Redesigning an antibody Fv against a bacterial dehydratase

The target was a putative pterin-4-alpha-carbinolamine dehydratase from bacteria. The site centred on a helix of mixed acidic and nonpolar residues, together with a neighbouring strand and nearby loops.

Target sequence: MQCNLASKECIPCKGDVPPLAEKELADLLENLGNSWEVAEGKKLTKEYKFGNFREALAFTNRVGELAESQGHHPEIHLAWGRVKLVIRTHKIDGLTESDFILAAKADQLPR

Starting antibody Fv: VH: EVKLLESGGGLVKPGGSLKLSCTASGITIENHGMSWVRQIPEKRLEWVASIWPGGGTDYPDSVAGRFTISRDNVRNILYLQMSSLRSEDTALYYCARIYRLEYWGQGTLVTVSS VL: DIVMTQAAFSNPVTLGTSASISCRSTKSVLNSYGITLLYWYLQKPGQSPQLLIYQASNRASGVPNRFSSSGSGTDFTLRISRVEAEDVGVYYCAQRIGLRYTFGGGTKLEIK

Predicted starting complex, target first:
């Protein structure tokens, strides 16, 4: 029985959102799962694989629409057969719960 | 493919020091948390150190103040510096990736004996 | 610290029948995000531990579906249906609340 991260909404960054403590990050990362990594201690990253460029592009567009709906925007690195997402909270140079919420919603998108 | 290889074990006298290494390939240890777990032969597994992606560390009371986990992110090597060694530290020492401990090395044996 | 308790031996089983291995914790291993941080490992003779079950109920990659785990709170059971010869070894449960891992003493699976 898991906390349903994907059902939550991203909170717009308005400044004074504190960064998560390391043990909170660990619990959120294990809750999130699905091959997400933490780069440089402050970015969530995951690469999705596809059979061709067209499929990767379609997924990229779905992520873009999700990001707009949540007001929280990842870097999206599109290549033939691959999409890499990089999610972080720029204002705090680190990670917040909203980063994990966006990641969980991205994992639910059709591929 | 993920591979972890421990080294640096050996025989050491009580009160001595030893530094273990874990060479990793197929993963970037900076981007994943890592742990040292030891096993007394044919007995229990015991966690002895962790380092997570942000660089924070933690230790159980049994080794706190005597063991230090660290890493060289350029060479992709995890370390365990052990000091003030006791006979109860005799064990096979594994490195493993957290949080699920899903990848383990083969271990390196540390024997603390007078 | 959370103490994990297992019996040292399972009841011997006949190949092709089921086995159950119990694990008990002194405190709940449910985290604040609703995830039960309970893990099962198999150590076959001469090998490093291998992950079987994570988060109380999820099978690790490559683990056959005859392995399953159930339980909640402080009482957990690993079940092996249709036990095979390669299932021989020592089964450990573990928890990692607060990133502090503790392991049960291990339960040796024996075949009649």
């Amino acid at each position: 029985m898991q906390c349903n991260l994907a059902s939550k909404e991203c909170i717009p960054c308005k400044g004074d959102v504190p960064p998560l403590a390391e043990k909170e990050l660990a619990d959120l990362l294990e809750n999130l799962g699905n091959s997400w990594e933490v780069a440089e201690g402050k970015k969530l990253t995951k690469e999705y694989k596809f059979g061709n460029f067209r499929e990767a592009l379609a997924f990229t567009n779905r992520v873009g629409e999700l990001a707009e709906s949540q007001g929280h925007h990842p870097e999206i690195h599109l290549a033939w057969g691959r999409v890499k997402l990089v999610i972080r909270t720029h204002k705090i140079d680190g990670l917040t719960e909203s980063d994990f919420i966006l990641a969980a919603k991205a994992d639910q998108l059709p591929r | 493919e993920v591979k972890l290889l421990e080294s640096g074990g050996g025989l050491v006298k009580p009160g001595g020091s030893l530094k273990l290494s874990c060479t990793a390939s197929g993963i970037t240890i900076e981007n994943h948390g890592m742990s040292w777990v030891r096993q007394i032969p044919e007995k229990r597994l015991e966690w002895v150190a962790s380092i997570w992606p942000g660089g924070g560390t933690d230790y159980p009371d049994s080794v706190a103040g005597r063991f230090t986990i660290s890493r060289d992110n350029v060479r992709n090597i995890l370390y365990l510096q052990m000091s003030s060694l006791r006979s109860e530290d005799t064990a096979l020492y594994y490195c493993a990736r957290i949080y699920r401990l899903e990848y383990w090395g083969q271990g390196t044996l540390v024997t603390v004996s007078s | 610290d959370i103490v994990m308790t297992q019996a040292a031996f399972s009841n011997p089983v006949t190949l092709g029948t089921s086995a159950s291995i119990s694990c008990r914790s002194t405190k709940s291993v449910l985290n604040s995000y609703g995830i039960t941080l309970l893990y099962w490992y198999l150590q076959k003779p001469g090998q490093s531990p291998q992950l079987l079950i994570y988060q109380a109920s999820n099978r690790a990659s490559g683990v056959p579906n005859r392995f399953s785990s159930s339980g909640s709170g402080t009482d957990f059971t690993l079940r092996i249906s249709r036990v095979e010869a390669e299932d021989v070894g020592v089964y450990y449960c573990a928890q990692r609340i607060g990133l502090r891992y503790t392991f049960g003493g291990g339960t040796k699976l024996e075949i009649k």

Every structure and binding outcome here came from prediction, not measurement. Residues are numbered sequentially along each chain, not by an antibody scheme.

In the starting model, heavy Asn31 and His32 of CDR-H1 held the target strand from Glu37 to Ala39, while CDR-H2 met target Glu22. Heavy Tyr99 lay against the helix, and the light chain gathered around target Asp27 and Glu30. This design was the first running best. Each mutant was made from the running best, and its swaps were carried forward only if predicted binding improved.

The model suggested that heavy D58T left affinity where it was. Neither aspartate nor threonine at this CDR-H2 position kept a steady hold on the target, so the lost charge apparently mattered little. A hydrogen bond appeared elsewhere, between light Gln55 and target Gln2, without evident benefit.

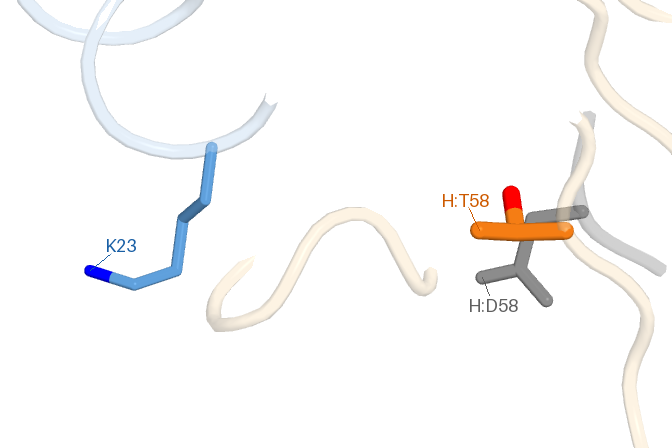
Heavy D58T is shown near target Lys23, with the old side chain in gray, the new one in orange and the target residue in blue. These views use one predicted model apiece and draw its polar contacts as dashes; some don't hold up in repeat predictions, and the text doesn't count them.

Binding was evaluated for light R96H, and the swap was predicted to hurt it. Light Arg96, in CDR-L3, had formed salt bridges with target Asp27 and Glu30. Histidine only grazed the glutamate, and light Tyr39 lost its packing against that same residue. Being shorter and mostly uncharged at neutral pH, histidine was probably a poor partner for this acidic patch.

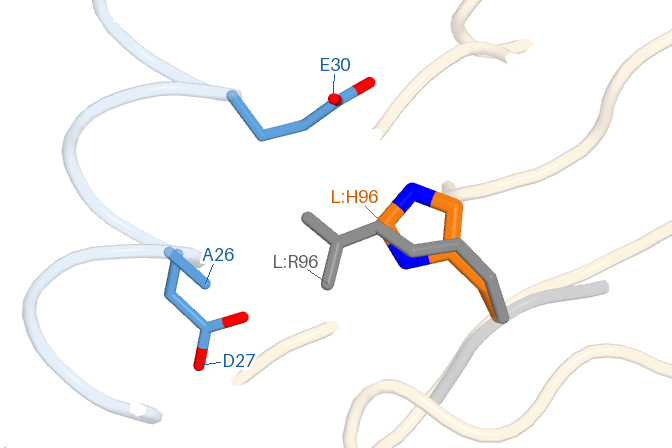
Light R96H is shown with target Ala26, Asp27 and Glu30.

The mutant combining light N31W, L37F and Q55N was expected to weaken binding greatly. In CDR-L1, light Asn31 had brushed target Asp27, and light Leu37 had brushed target Asp27 and Glu30. Light Gln55, in CDR-L2, had hydrogen-bonded to both the side chain and backbone of target Glu30. The mutant could not be placed reliably on the target, so its contacts were unknown. The aromatic rings may have crowded the helix, or the shorter amide may have fallen out of reach, but no single swap could be blamed.

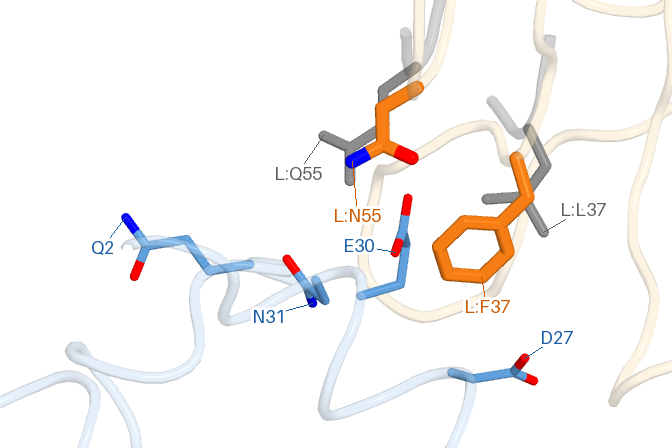
Light Q55N and L37F are shown with target Gln2, Asp27, Glu30 and Asn31.

For heavy G54F, the predicted outcome was essentially no change in affinity. This CDR-H2 glycine had scarcely reached target Gly41, whereas phenylalanine lay against target Glu22, Leu25, Val38, Gly41 and Leu95. There was evidently room for a large side chain, although the contacts did not explain why filling it brought no gain.

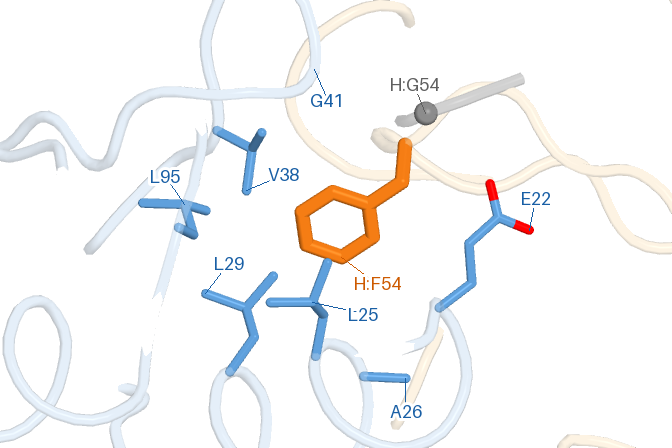
Heavy G54F is shown among target Glu22, Leu25, Val38, Gly41 and Leu95.

The model suggested that heavy P53L and G54T, together with light G34A, left affinity about the same. In CDR-H2, heavy Leu53 rested on target Val38 as proline had, and heavy Thr54 added a hydrogen bond to target Glu22. Light Ala34, in CDR-L1, stayed in faint contact with the target's amino terminus. A surface hydrogen bond often just replaces one made with water, which may explain the lack of progress.

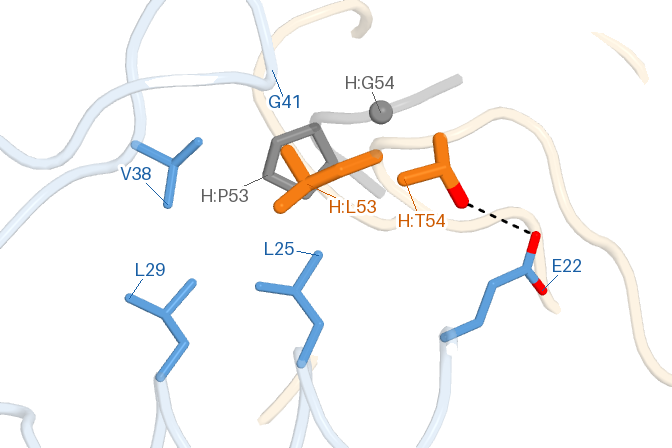
Heavy P53L and G54T are shown with target Glu22, Leu25, Leu29, Val38 and Gly41.

Binding was computed for heavy N31H with light L37I and Y39R, which together neither helped nor hurt. Heavy His31 preserved the backbone hydrogen bond to target Val38 and also bonded to target Glu37. In CDR-L1, light Ile37 settled against target Glu30, while light Arg39 replaced tyrosine's hydrogen bond and packing there with a salt bridge. The cost of stripping water from these polar groups may have offset their new interactions.

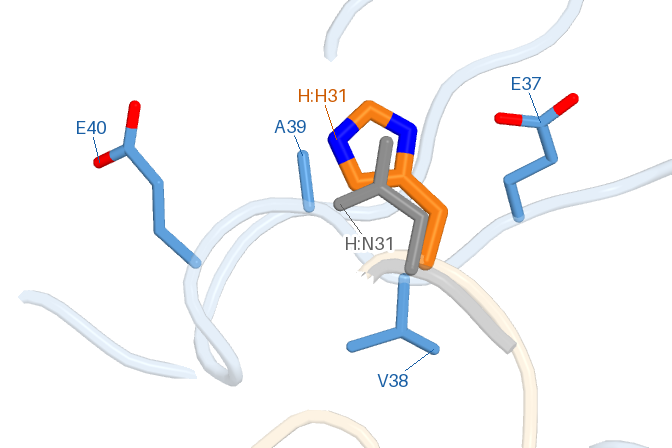
Heavy N31H is shown beside target Glu37, Val38, Ala39 and Glu40.

Heavy Y99M, combined with light Y33D and Y39G, was expected to weaken binding severely. Heavy Tyr99, in CDR-H3, had covered target Ala26, Leu29 and Glu30. Light Tyr33 had lain on target Asp27 and Leu28, and light Tyr39 had bonded to target Glu30. No trustworthy arrangement of the new complex emerged. Removing the rings together probably cost much packing, and the new aspartate may have been repelled by the acidic helix, but these effects could not be separated.

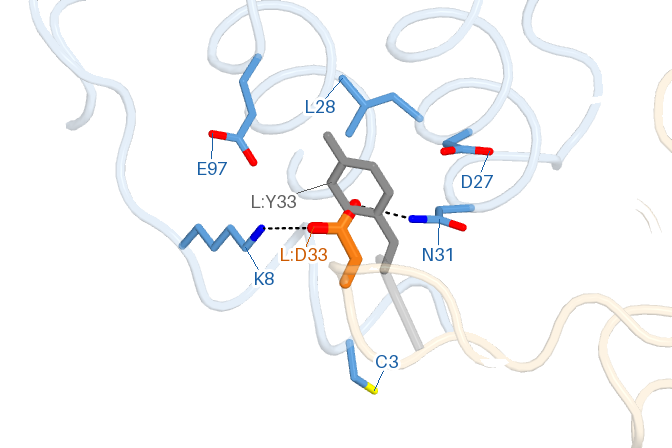
Light Y33D is shown with target Cys3, Lys8, Asp27, Leu28, Asn31 and Glu97.

For heavy G54M, the prediction was no appreciable change in affinity. Methionine leaned on target Glu22, where glycine had only skimmed target Gly41. As with phenylalanine, added bulk here was tolerated but was not enough, and the starting design remained the running best.

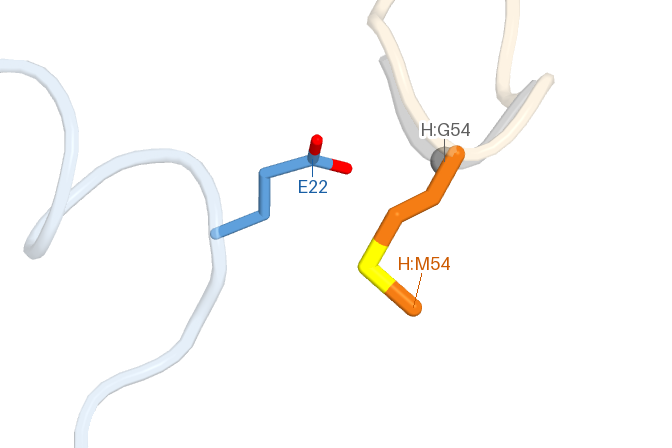
Heavy G54M is shown beside target Glu22, with the old binder laid onto the new pose.

The model suggested that heavy Y99L left affinity higher than before. Leucine touched the same residues as tyrosine had, target Ala26, Leu29 and Glu30, so a change of partners did not explain the gain. A compact aliphatic side chain plausibly fitted the alanine and leucine on this helix face better than a large ring bearing a hydroxyl. This mutant became the running best.

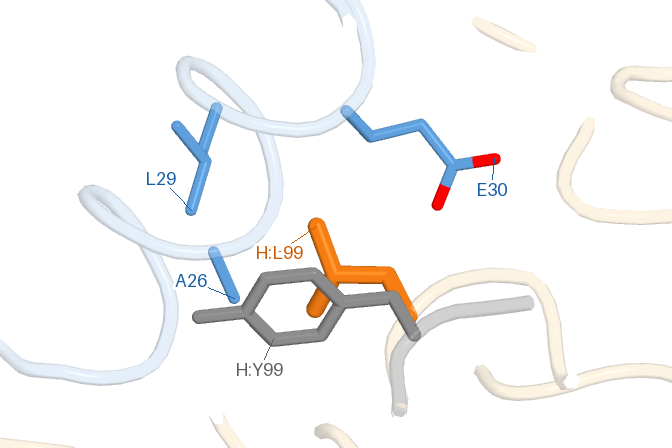
Heavy Y99L is shown with target Ala26, Leu29 and Glu30.

Binding was modelled for light Y39N, which neither helped nor hurt it. Tyrosine had packed against target Glu30 and hydrogen-bonded to it, whereas asparagine made no lasting contact. Light Ile35 picked up packing on that glutamate, perhaps in compensation. The tyrosine seemed dispensable in this setting, but the swap was not kept.

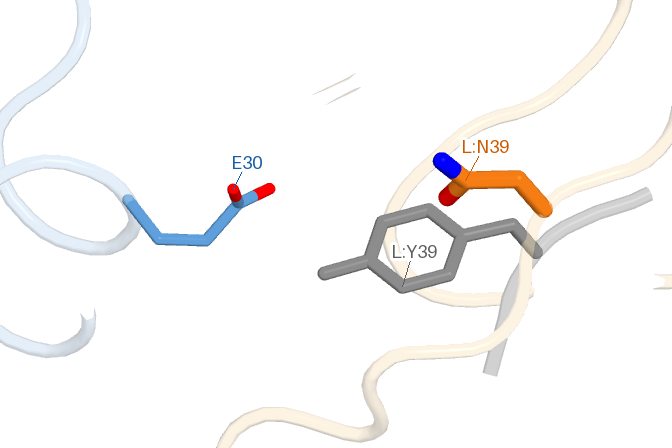
Light Y39N is shown near target Glu30.

Heavy L99N was expected to weaken binding. Asparagine gave up leucine's packing on target Ala26, Leu29 and Glu30, retaining only a glancing contact with the glutamate. Because the two side chains are similar in shape but differ in polarity, the comparison implied that being smaller than tyrosine was not sufficient and that nonpolar surface mattered. Heavy Leu99 stayed.

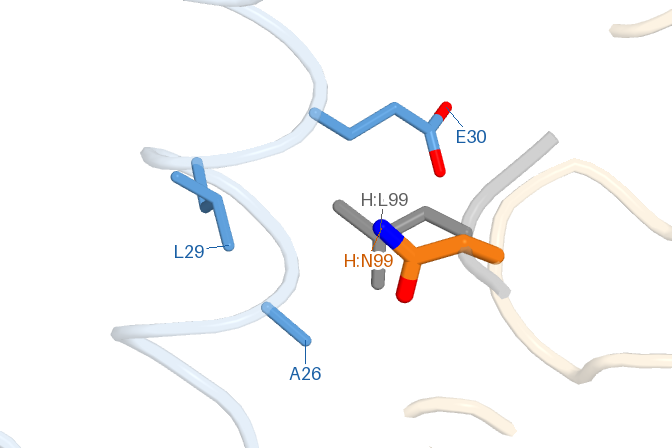
Heavy L99N is shown with target Ala26, Leu29 and Glu30.

For light L37V, the predicted outcome was a gain of affinity. Leucine had only brushed target Asp27 and Glu30, but valine packed against the glutamate, although light Leu99 lost its packing on target Ala26. The shorter, beta-branched side chain may have let CDR-L1 sit more snugly on the helix. Light Val37 joined heavy Leu99 in the running best.

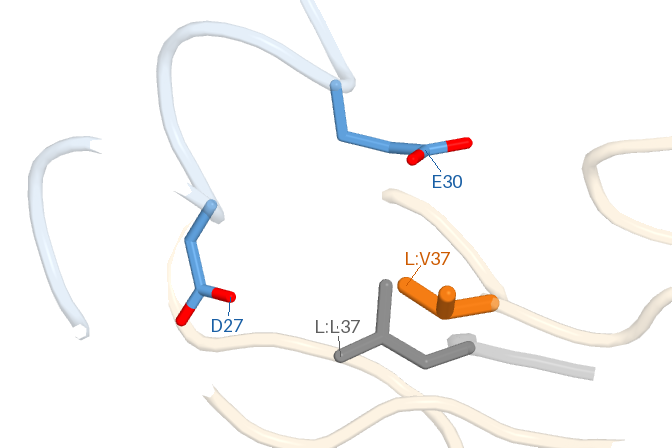
Light L37V is shown beside target Asp27 and Glu30.

The model suggested that heavy E30S left affinity much as before. Both glutamate and serine at this CDR-H1 position made only marginal contact with target Val38. Removing a negative charge can help near an acidic surface, but this side chain was probably too peripheral to matter.

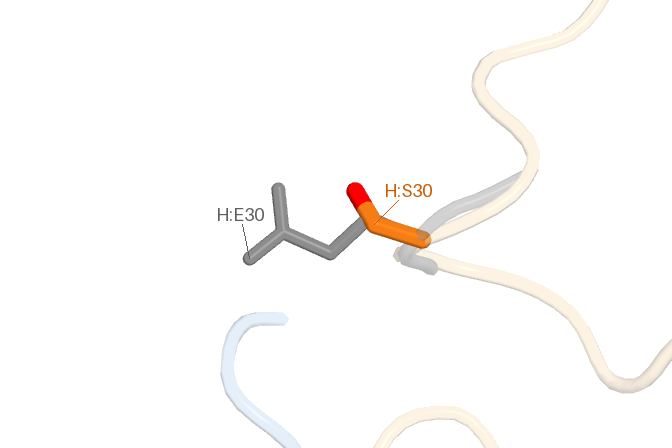
Heavy E30S is shown with no target residue close enough to be drawn.

Binding was computed for heavy R97T, which made no clear difference. Arginine, at the base of CDR-H3, had just reached target Asn34, and threonine had no stable target partner. Heavy Glu102 lost a hydrogen bond to target Asn34 while light Ile35 gained packing on target Gln2, changes that may have balanced out. The running best stood.

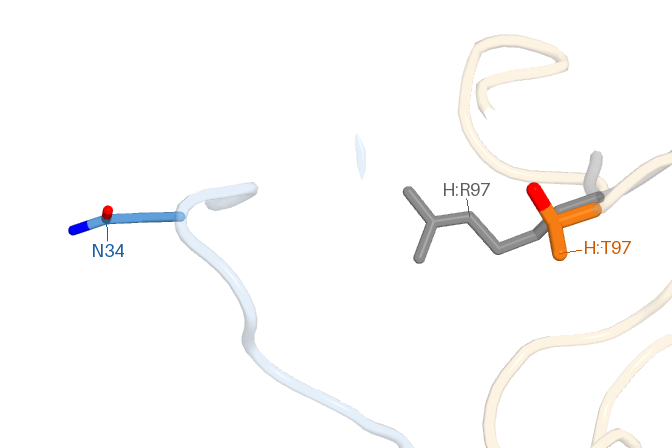
Heavy R97T is shown near target Asn34.

The mutant carrying heavy G54L and I98A with light I35T was expected to improve binding. Where glycine had offered almost nothing, heavy Leu54 nestled against target Ala21, Glu22, Leu25 and Gly41. Its backbone and that of heavy Gly55 formed hydrogen bonds to target Glu22, and heavy Pro53 gained packing on target Leu25, though heavy Trp52 lost its packing on target Ala26. Heavy position 98 had no steady target contact before or after.

In CDR-L1, light Thr35 exchanged isoleucine's packing on target Asn31 for a hydrogen bond and also rested on target Gln2, a natural fit for a hydroxyl among amides. No swap could take the credit alone, especially as phenylalanine and methionine at heavy position 54 had added packing without benefit. All three swaps entered the running best.

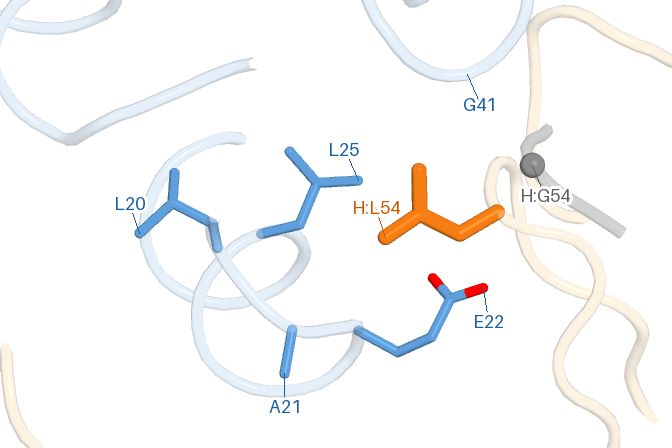
Heavy G54L is shown with target Leu20, Ala21, Glu22, Leu25 and Gly41.

For heavy P53R and L99Y with light G34S, the predicted outcome was a large loss of affinity. Heavy Arg53 kept proline's contact with target Leu25 but not with target Val38, and heavy Asn31 lost its hydrogen bonds to target Glu37 and Val38. Heavy Tyr99 still covered target Ala26 and Leu29 and now bonded to target Glu22, but it no longer packed against target Glu30. Light Ser34 lacked the backbone hydrogen bond that glycine had by then formed with target Gln2.

Light Arg96 regained a salt bridge to target Asp27, which did not make up the difference. The pattern suggested that the antibody had shifted and loosened its hold on the strand. Tyrosine had already fared worse than leucine at heavy position 99, but each swap's share of this loss was unknown, and none was kept.

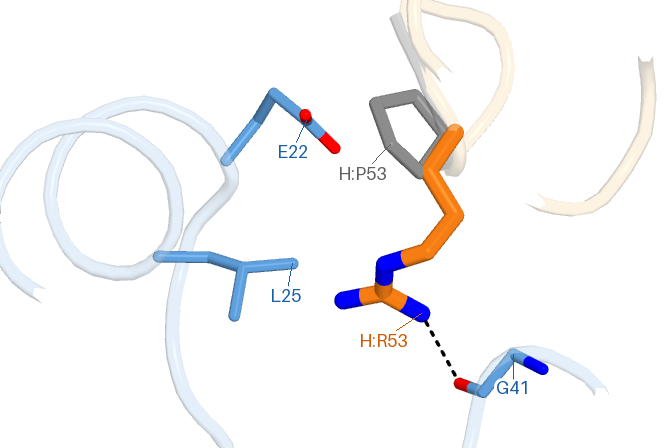
Heavy P53R is shown with target Glu22, Leu25 and Gly41, with the old binder laid onto the new pose.

The best design overall therefore carried heavy G54L, I98A and Y99L with light I35T and L37V. It was predicted to bind far better than the starting antibody, and its interface was modelled with confidence.

Final sequence: VH: EVKLLESGGGLVKPGGSLKLSCTASGITIENHGMSWVRQIPEKRLEWVASIWPLGGTDYPDSVAGRFTISRDNVRNILYLQMSSLRSEDTALYYCARALRLEYWGQGTLVTVSS VL: DIVMTQAAFSNPVTLGTSASISCRSTKSVLNSYGTTVLYWYLQKPGQSPQLLIYQASNRASGVPNRFSSSGSGTDFTLRISRVEAEDVGVYYCAQRIGLRYTFGGGTKLEIK

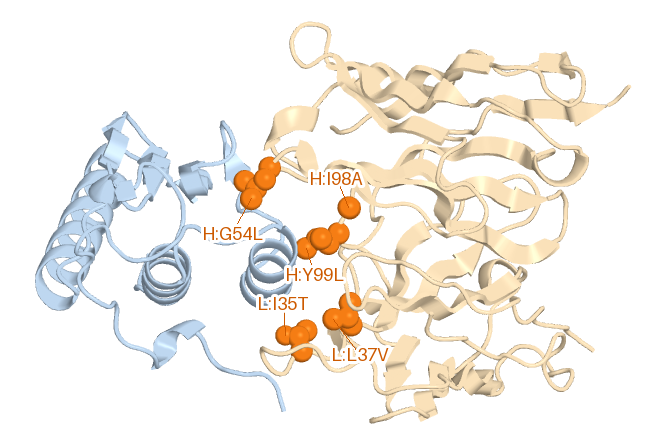
The whole final complex is shown with the target in pale blue, the binder in pale orange and the side chains that differ from the start as orange spheres.

The predictions favored compact nonpolar side chains against the target helix. The clearest evidence came from single swaps, which supported leucine at heavy position 99, over target Ala26 and Leu29, and valine at light position 37, against target Glu30. The favored design also surrounded that glutamate with positive charge from light Arg96 and heavy Arg100, and with hydrogen bonds from light Gln55 and the more replaceable light Tyr39.

Around this centre, the predictions favored backbone hydrogen bonds, from heavy Leu54, Gly55 and Gly56 to target Glu22, from heavy Asn31 to target Val38, and from light Tyr33 and Gly34 to the target's amino terminus. Heavy Leu54, heavy Ala98 and light Thr35 were supported only as a set. The changes to avoid, on these predictions, were a small polar residue at heavy position 99, loss of the long cation at light position 96, and combinations that stripped several interface tyrosines, put large rings in CDR-L1 while shortening light Gln55, or loosened the heavy chain's hold on the target strand.